Q: The target is a peroxiredoxin from Pseudomonadota.

Target sequence: MDLLMIVSTPKAEPIALGLAGAAGRSGVEWGVFFTNDGVKALASADLVAALSSATISIACQDSWQHHMGEVRCPVELGSQTNNSLAVADAAKIVSL

Starting binder: SRERVLRLFLGLSPAAQDAVIAILSSVQYKDPNASPEENQEAIRKKFKEKADTNYPDAYNKLSPEEKKEVMNVFIEFFIILNQ

A model of the two together, with the target as the first chain:
């Protein structure tokens, strides 16, 4: 994986959307992990649509349950193991 | 700051954003024995080389001022990714 985004705040939504767009258009292999308050960024339909070009799109299961409750998650819910594997596989990591 | 660099990146045209991201993902910080200034200069040269070769429409059509802005955003972004 060339680029992993870690989204930990909802204020990061516009930045995550812009980075996702650029990575998708340029053919960069990218992924995203949503954690803590950052799971709220998944309320953005534009961001969710942009994730179709991602190799991996995962929200932390505990963070999702804590902040969103029983609302259906639009991306895969993941464990700490999924996050650790994504981080280990990424050439570059940007925290938002 | 990190947020400032990312907002500057968002201010670039989509074509310039695409070039920055693609080149960012392919360029490595090369020499731990070189000064920060020497490494930045090496990275500038690599960006220009790849932009001229692989992204000529995104880069060579820009005004001199826009080219300077794109290069500065790339360098700043590269630095925050290698901290």
């Amino acid at each position: 994986m060339d680029l992993l985004m870690i989204v930990s705040t909802p204020k990061a939504e516009p930045i995550a959307l812009g980075l996702a767009g650029a990575a998708g258009r340029s053919g960069v292999e990218w992924g995203v992990f949503f954690t803590n308050d950052g799971v709220k960024a998944l309320a953005s339909a534009d961001l969710v649509a942009a994730l179709s070009s991602a190799t991996i799109s995962i929200a932390c299961q505990d963070s999702w349950q804590h902040h969103m409750g029983e609302v259906r998650c639009p991306v895969e819910l993941g464990s700490q193991t999924n996050n650790s594997l994504a981080v280990a596989d990424a050439a570059k990591i940007v925290s938002l | 700051s990190r947020e400032r660099v990312l907002r500057l990146f968002l201010g670039l045209s989509p074509a310039a954003q695409d070039a920055v991201i693609a080149i960012l993902s392919s360029v490595q910080y090369k020499d731990p024995n070189a000064s920060p200034e020497e490494n930045q200069e090496a990275i500038r040269k690599k960006f220009k080389e790849k932009a001229d070769t692989n992204y000529p429409d995104a880069y060579n059509k820009l005004s001199p001022e826009e080219k300077k802005e794109v290069m500065n955003v790339f360098i700043e972004f590269f630095i925050i990714l290698n901290q």

A: All structures and binding effects here are predicted by computation, not measured.

Q: The binder's Asp18 forms a salt bridge with target Arg25, and its Val27 backbone hydrogen-bonds to target Lys92. With serine in place of Asp18 and glutamine in place of Val27, does it bind less or more avidly?

A: Far less avidly, by prediction, with no reliable binding pose. Losing the charge pair may contribute, but the mutations can't be separated.

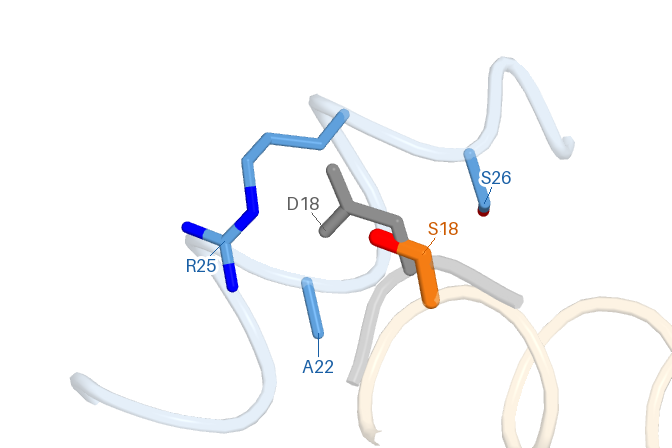
Serine (orange) in place of Asp18 (gray), with target Ala22, Arg25 and Ser26 (blue). Throughout, dashed lines are the polar contacts of just the one model drawn; the discussion ignores those that don't recur across predictions.

Q: Binder Arg2 hydrogen-bonds to the backbone of target Ser95. Is glutamate in place of Arg2 harmful or helpful?

A: Very harmful, the prediction suggests, and the pose becomes uncertain. Glutamate reverses the charge and presumably cannot donate that hydrogen bond.

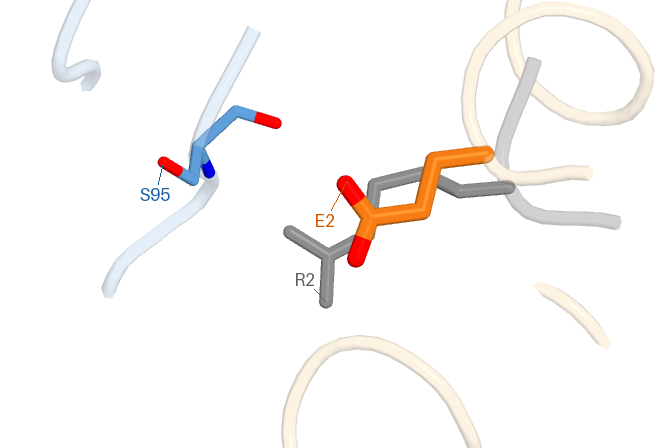
Glutamate in place of Arg2, with target Ser95.

Q: Binder Pro14 grazes target Arg25, and Leu81 rests against target Lys92 and Val94. Do leucine in place of Pro14 and glutamine in place of Leu81 improve complementarity?

A: No, predicted binding worsens greatly, and no convincing complex forms. Glutamine may fit poorly where Leu81 sat, though neither mutation is isolated.

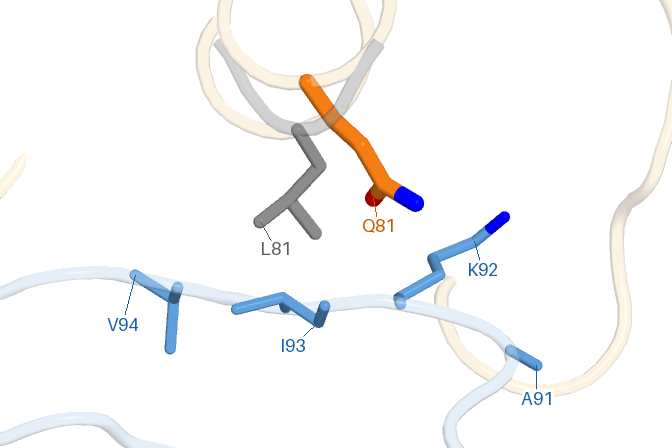
Glutamine in place of Leu81, overlaid on the parent pose beside target Lys92 and Val94.

Q: Binder Phe9 lies against target Leu19. With alanine in place of Phe9 and arginine in place of Pro14, near target Arg25, is binding weaker or stronger?

A: Much weaker, as modelled, with no dependable pose. Lost hydrophobic bulk and repulsion between the arginines are both plausible causes.

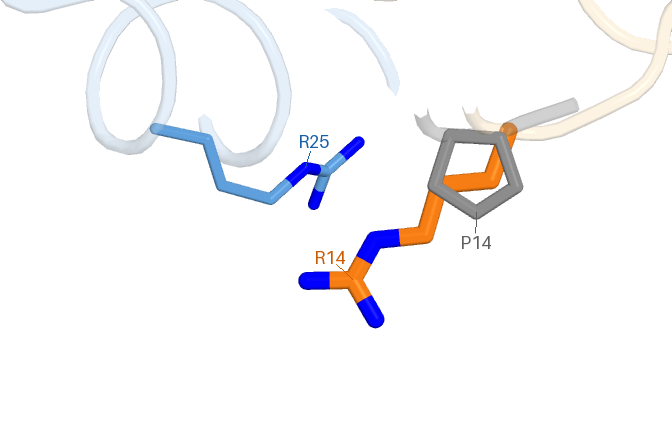
Arginine in place of Pro14, with target Arg25.

Q: Binder Phe77 also meets target Leu19, while Asn82 has no lasting contact. Are methionine in place of Phe77 and aspartate in place of Asn82 harmful or helpful?

A: Helpful, by prediction, and this mutant becomes the parent sequence. Met77 only brushes target Leu19, while binder Glu3 gains a salt bridge to target Lys11. The binder may settle differently, but neither mutation alone can be credited.

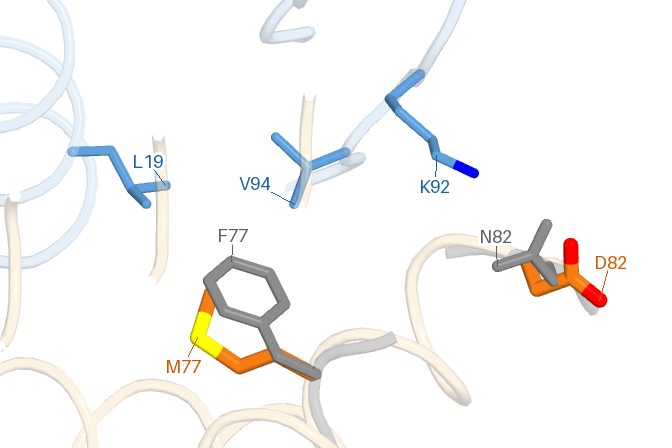
Methionine in place of Phe77 and aspartate in place of Asn82, with target Leu19, Lys92 and Val94.

Q: Binder Ala58 and Met71 make no consistent target contact. Do serine in place of Ala58 and phenylalanine in place of Met71 improve the fit?

A: No, computed binding worsens, although binder Arg2 picks up a hydrogen bond to the target's Ser95 backbone. The contacts don't explain the decline.

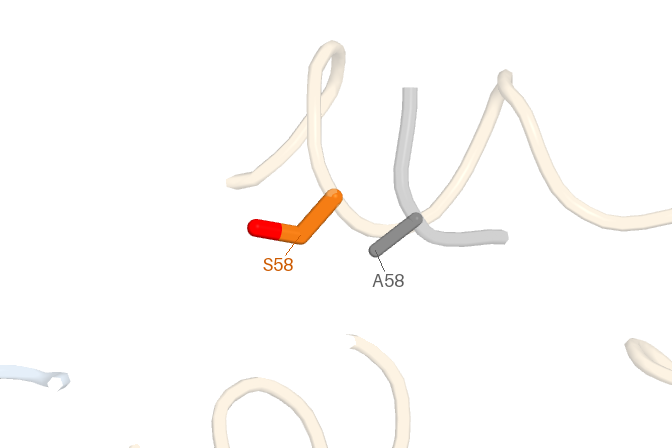
Serine in place of Ala58, with no target residue nearby.

Q: Binder Leu24 and Gln28 both skim target Lys92, and Gln28 also skims target Ala91. With glutamate in place of each, is binding less or more avid?

A: Far less avid, in the model, and the binder finds no clear position. Two added negative charges may be costly to shield from water, even near a lysine.

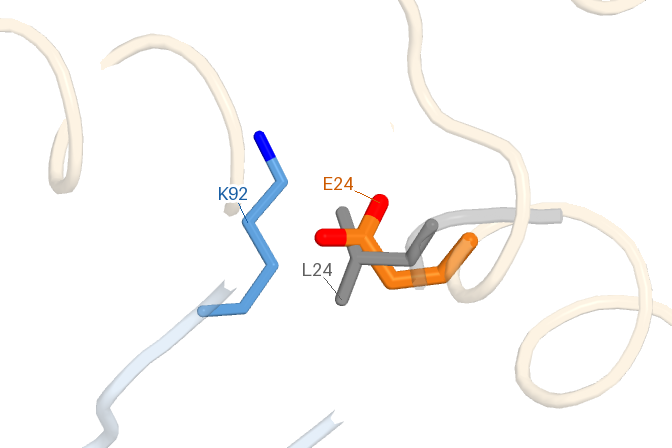
Glutamate in place of Leu24, overlaid on the parent pose beside target Lys92.

Q: Binder Glu3 pairs with target Lys11, and Phe9 covers target Leu19 and Ala22. Do valine in place of Glu3 and asparagine in place of Phe9 hurt or help?

A: They are predicted to hurt badly, leaving no trustworthy pose. Removing a salt bridge and an aromatic contact together probably costs too much.

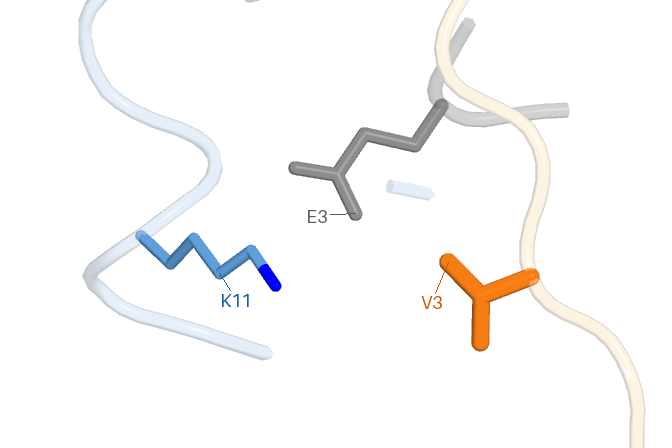
Valine in place of Glu3, overlaid on the parent pose beside target Lys11.

Q: Binder Pro14 lightly touches target Arg25, and the Val27 backbone bonds to target Lys92. Do glutamate in place of Pro14 and alanine in place of Val27 improve complementarity?

A: No, expected binding falls sharply, and the pose is unresolved. The contacts offer no clear reason, since alanine could keep a backbone bond.

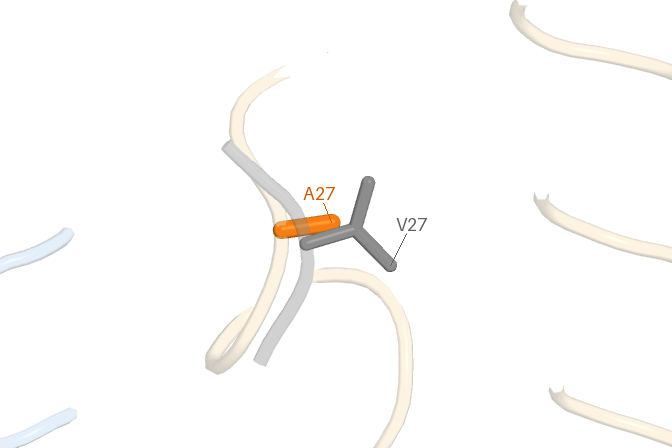
Alanine in place of Val27, with no target residue close enough to draw.

Q: Binder Ala22 just reaches target Ser26 and Val28. With methionine in place of Ala22, is binding looser or tighter?

A: Looser, by prediction. Methionine does settle against target Ser26, so added contact alone seems insufficient; the cause of the loss is unclear.

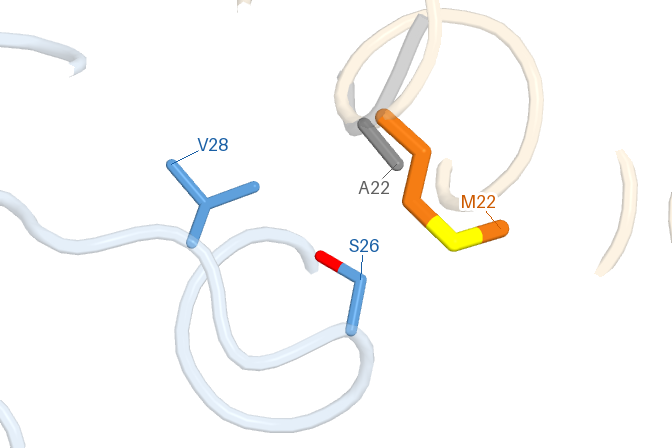
Methionine in place of Ala22, with target Ser26 and Val28.

Q: Binder Asp18 pairs with target Arg25, and Ile21 nestles against target Ala22, Ala23 and Val28. Are glycine in place of Asp18 and aspartate in place of Ile21 harmful or helpful?

A: Very harmful, as computed, with no credible complex. Glycine removes the salt bridge and may loosen the helix, while aspartate would put charge on a nonpolar patch.

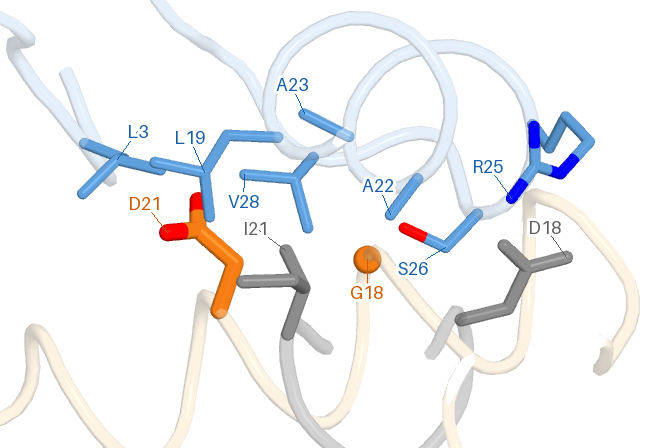
Aspartate in place of Ile21 and glycine in place of Asp18, overlaid on the parent pose beside target Ala22, Ala23, Arg25 and Val28.

Q: Binder Leu6 leans on target Ile15. Does isoleucine in place of Leu6 improve the fit?

A: No, predicted binding worsens greatly. Isoleucine still meets target Ile15, so the contacts don't account for it. Branching next to the backbone may suit this helical site poorly.

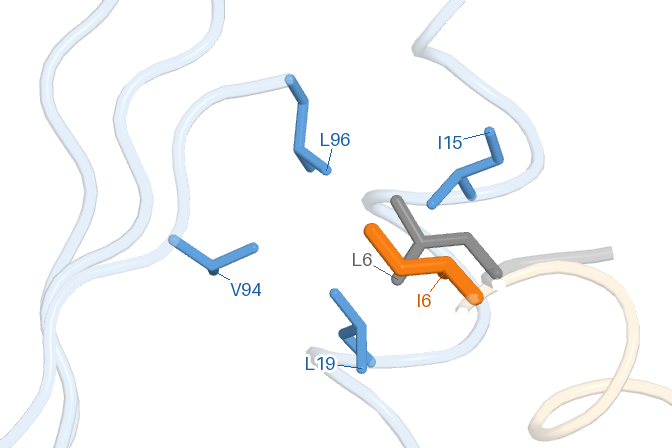
Isoleucine in place of Leu6, with target Ile15, Leu19, Val94 and Leu96.

Q: Binder Leu81 sits against target Val94. With arginine in place of Leu81, does the mutant bind less or more avidly?

A: Far less avidly, in the model, with no settled pose. Arginine may be too long here, or repelled by target Lys92.

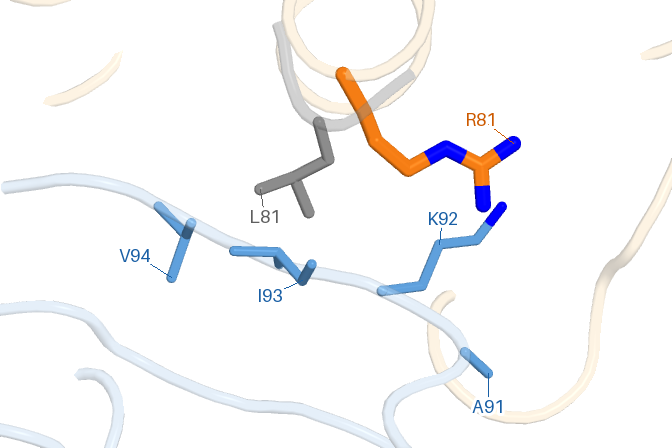
Arginine in place of Leu81, overlaid on the parent pose beside target Lys92 and Val94.

Q: Binder Pro14 grazes target Arg25, and Ile21 contacts target Ala22, Ala23 and Val28. Are leucine in place of Pro14 and valine in place of Ile21 harmful or helpful?

A: Neither, apparently: predicted binding is about the same, so the parent sequence stays. Leu14 presses against target Arg25, but binder Gln17 loses its hydrogen bond there, and Val21 misses target Val28. Gains and losses may cancel.

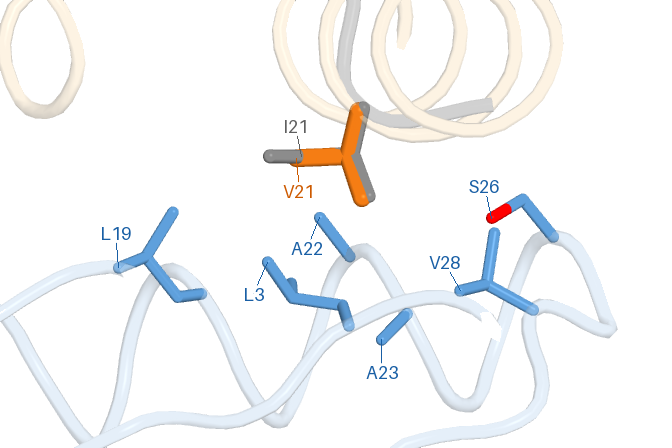
Valine in place of Ile21, with target Ala22, Ala23 and Val28.

Q: Binder Leu6 contacts target Ile15, and Pro14 skims target Arg25. Do tyrosine in place of Leu6 and leucine in place of Pro14 improve complementarity?

A: Yes, modelled binding improves, and both enter the parent sequence. Tyr6 spans target Ile15, Val94 and Leu96, and Leu14 lies against target Arg25. Broader packing probably outweighs binder Glu3's lost salt bridge to target Lys11, though each mutation's share is unknown.

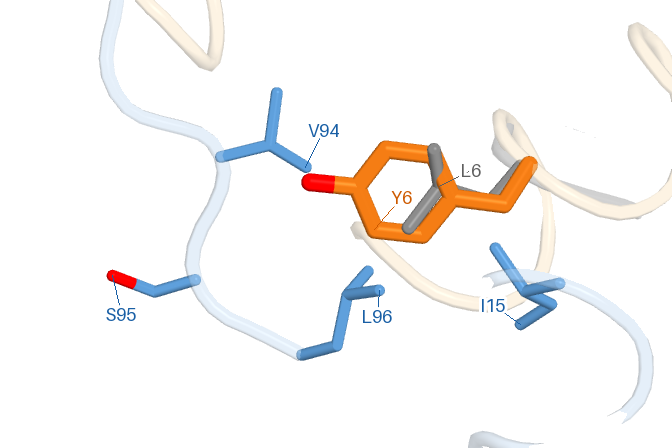
Tyrosine in place of Leu6, with target Ile15, Val94, Ser95 and Leu96.

Q: Binder Leu81 still rests on target Val94. With asparagine in place of Leu81, is binding weaker or stronger?

A: Stronger, by prediction, making this the parent sequence. Asn81 keeps that contact and hydrogen-bonds to the target's Ser95 backbone, as binder Arg2 and Tyr6 now do. Tyr6 leaves target Val94, and binder Val27 loses its bond to target Lys92. A short amide may fit this strand where the longer glutamine and arginine cannot.

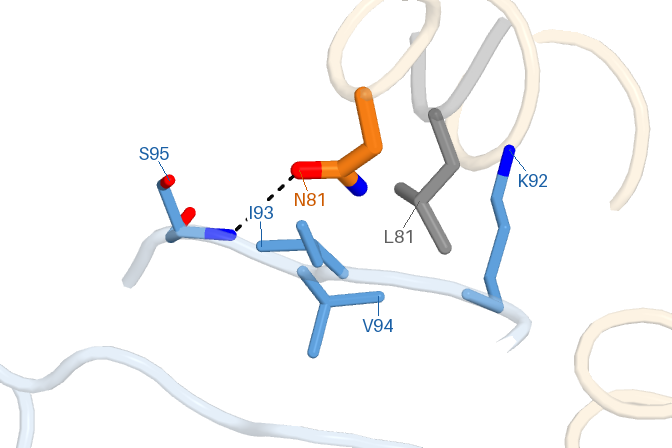
Asparagine in place of Leu81, with target Lys92, Val94 and Ser95.

Q: Binder Tyr6 touches target Ile15, Leu19, Ser95 and Leu96, besides making that backbone bond. Is glutamate in place of Tyr6 harmful or helpful?

A: Very harmful, as predicted. Glutamate keeps only target Ile15, and binder Arg2 stops resting on target Ser95. New contacts from binder Phe9, Leu10 and Gln17 apparently cannot replace the ring and its hydrogen bond.

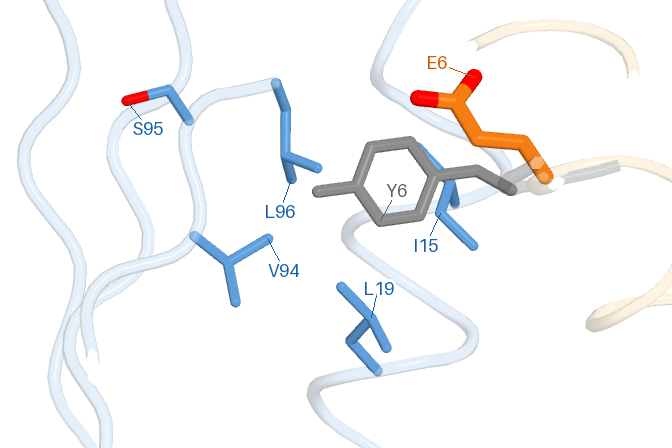
Glutamate in place of Tyr6, with target Ile15, Leu19, Ser95 and Leu96.

Q: Binder Ile21 now meets target Leu19, Ala22 and Ala23. Does valine in place of Ile21 improve the fit?

A: No, computed binding is essentially unchanged, and the parent sequence stays. Valine loses target Leu19 but keeps both alanines, which may suffice, while binder Leu10 gains contact with target Pro14.

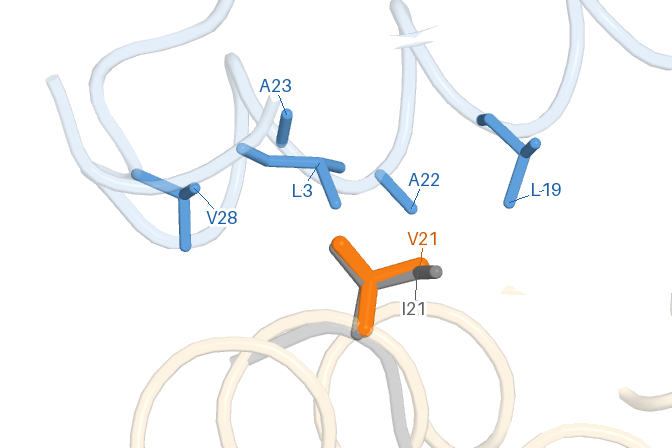
Valine in place of Ile21, with target Leu19, Ala22 and Ala23.

Q: Binder Gln17 brushes target Gly18, Ala22 and Arg25, and binder Asp18 pairs with that arginine. With leucine in place of Gln17 and tyrosine in place of Asp18, is binding less or more avid?

A: Far less avid, by prediction, with no reliable pose. The salt bridge probably matters, although Asp18 is never mutated alone.

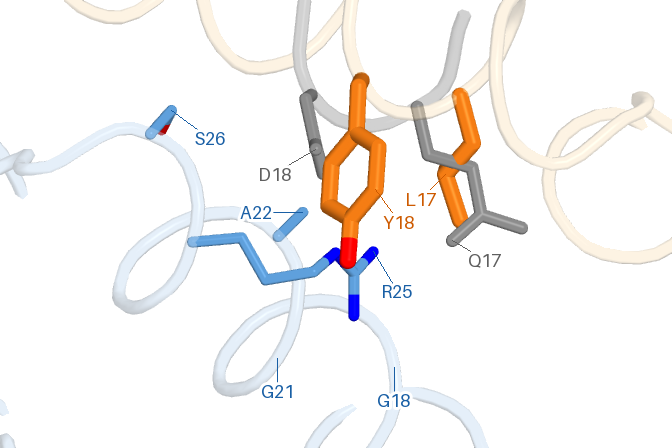
Tyrosine in place of Asp18 and leucine in place of Gln17, overlaid on the parent pose beside target Gly18, Ala22 and Arg25.

Q: Which design is best overall?

A: The one carrying Tyr6, Leu14, Met77, Asn81 and Asp82. It has a confidently modelled interface and far better predicted binding than the start.

Final binder: SRERVYRLFLGLSLAAQDAVIAILSSVQYKDPNASPEENQEAIRKKFKEKADTNYPDAYNKLSPEEKKEVMNVFIEMFIINDQ

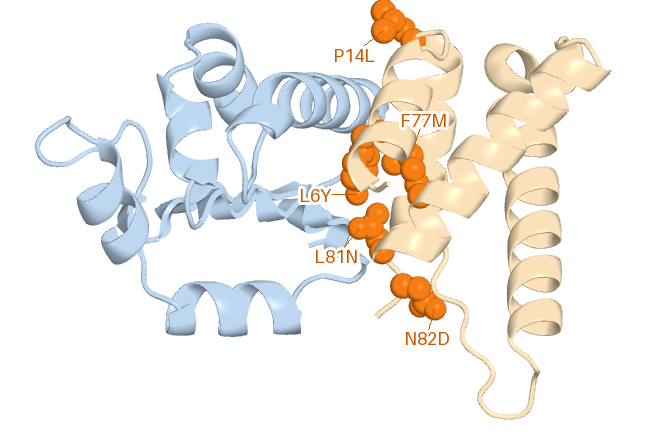
The final complex, with the target pale blue, the binder pale orange and mutated side chains as orange spheres.

Q: What does this target want from a binder?

A: The predictions favor hydrogen bonds to the target's Ser95 backbone from arginine at binder position 2, tyrosine at 6 and a short amide at 81. They favor hydrophobic cover for target Ile15 and Leu19, supplied by binder Tyr6, Phe9 and Leu10, with isoleucine or valine at 21 against target Ala22 and Ala23. Paired mutations suggest, less firmly, keeping binder Asp18 and Leu14 beside target Arg25, and binder Leu24 beside target Lys92.

They disfavor glutamate at binder position 2, glutamate or isoleucine at 6, methionine at 22 and long polar side chains at 81. Shrinking binder Phe9 or putting acids at 21, 24 or 28 also looks risky, though those mutations are never isolated.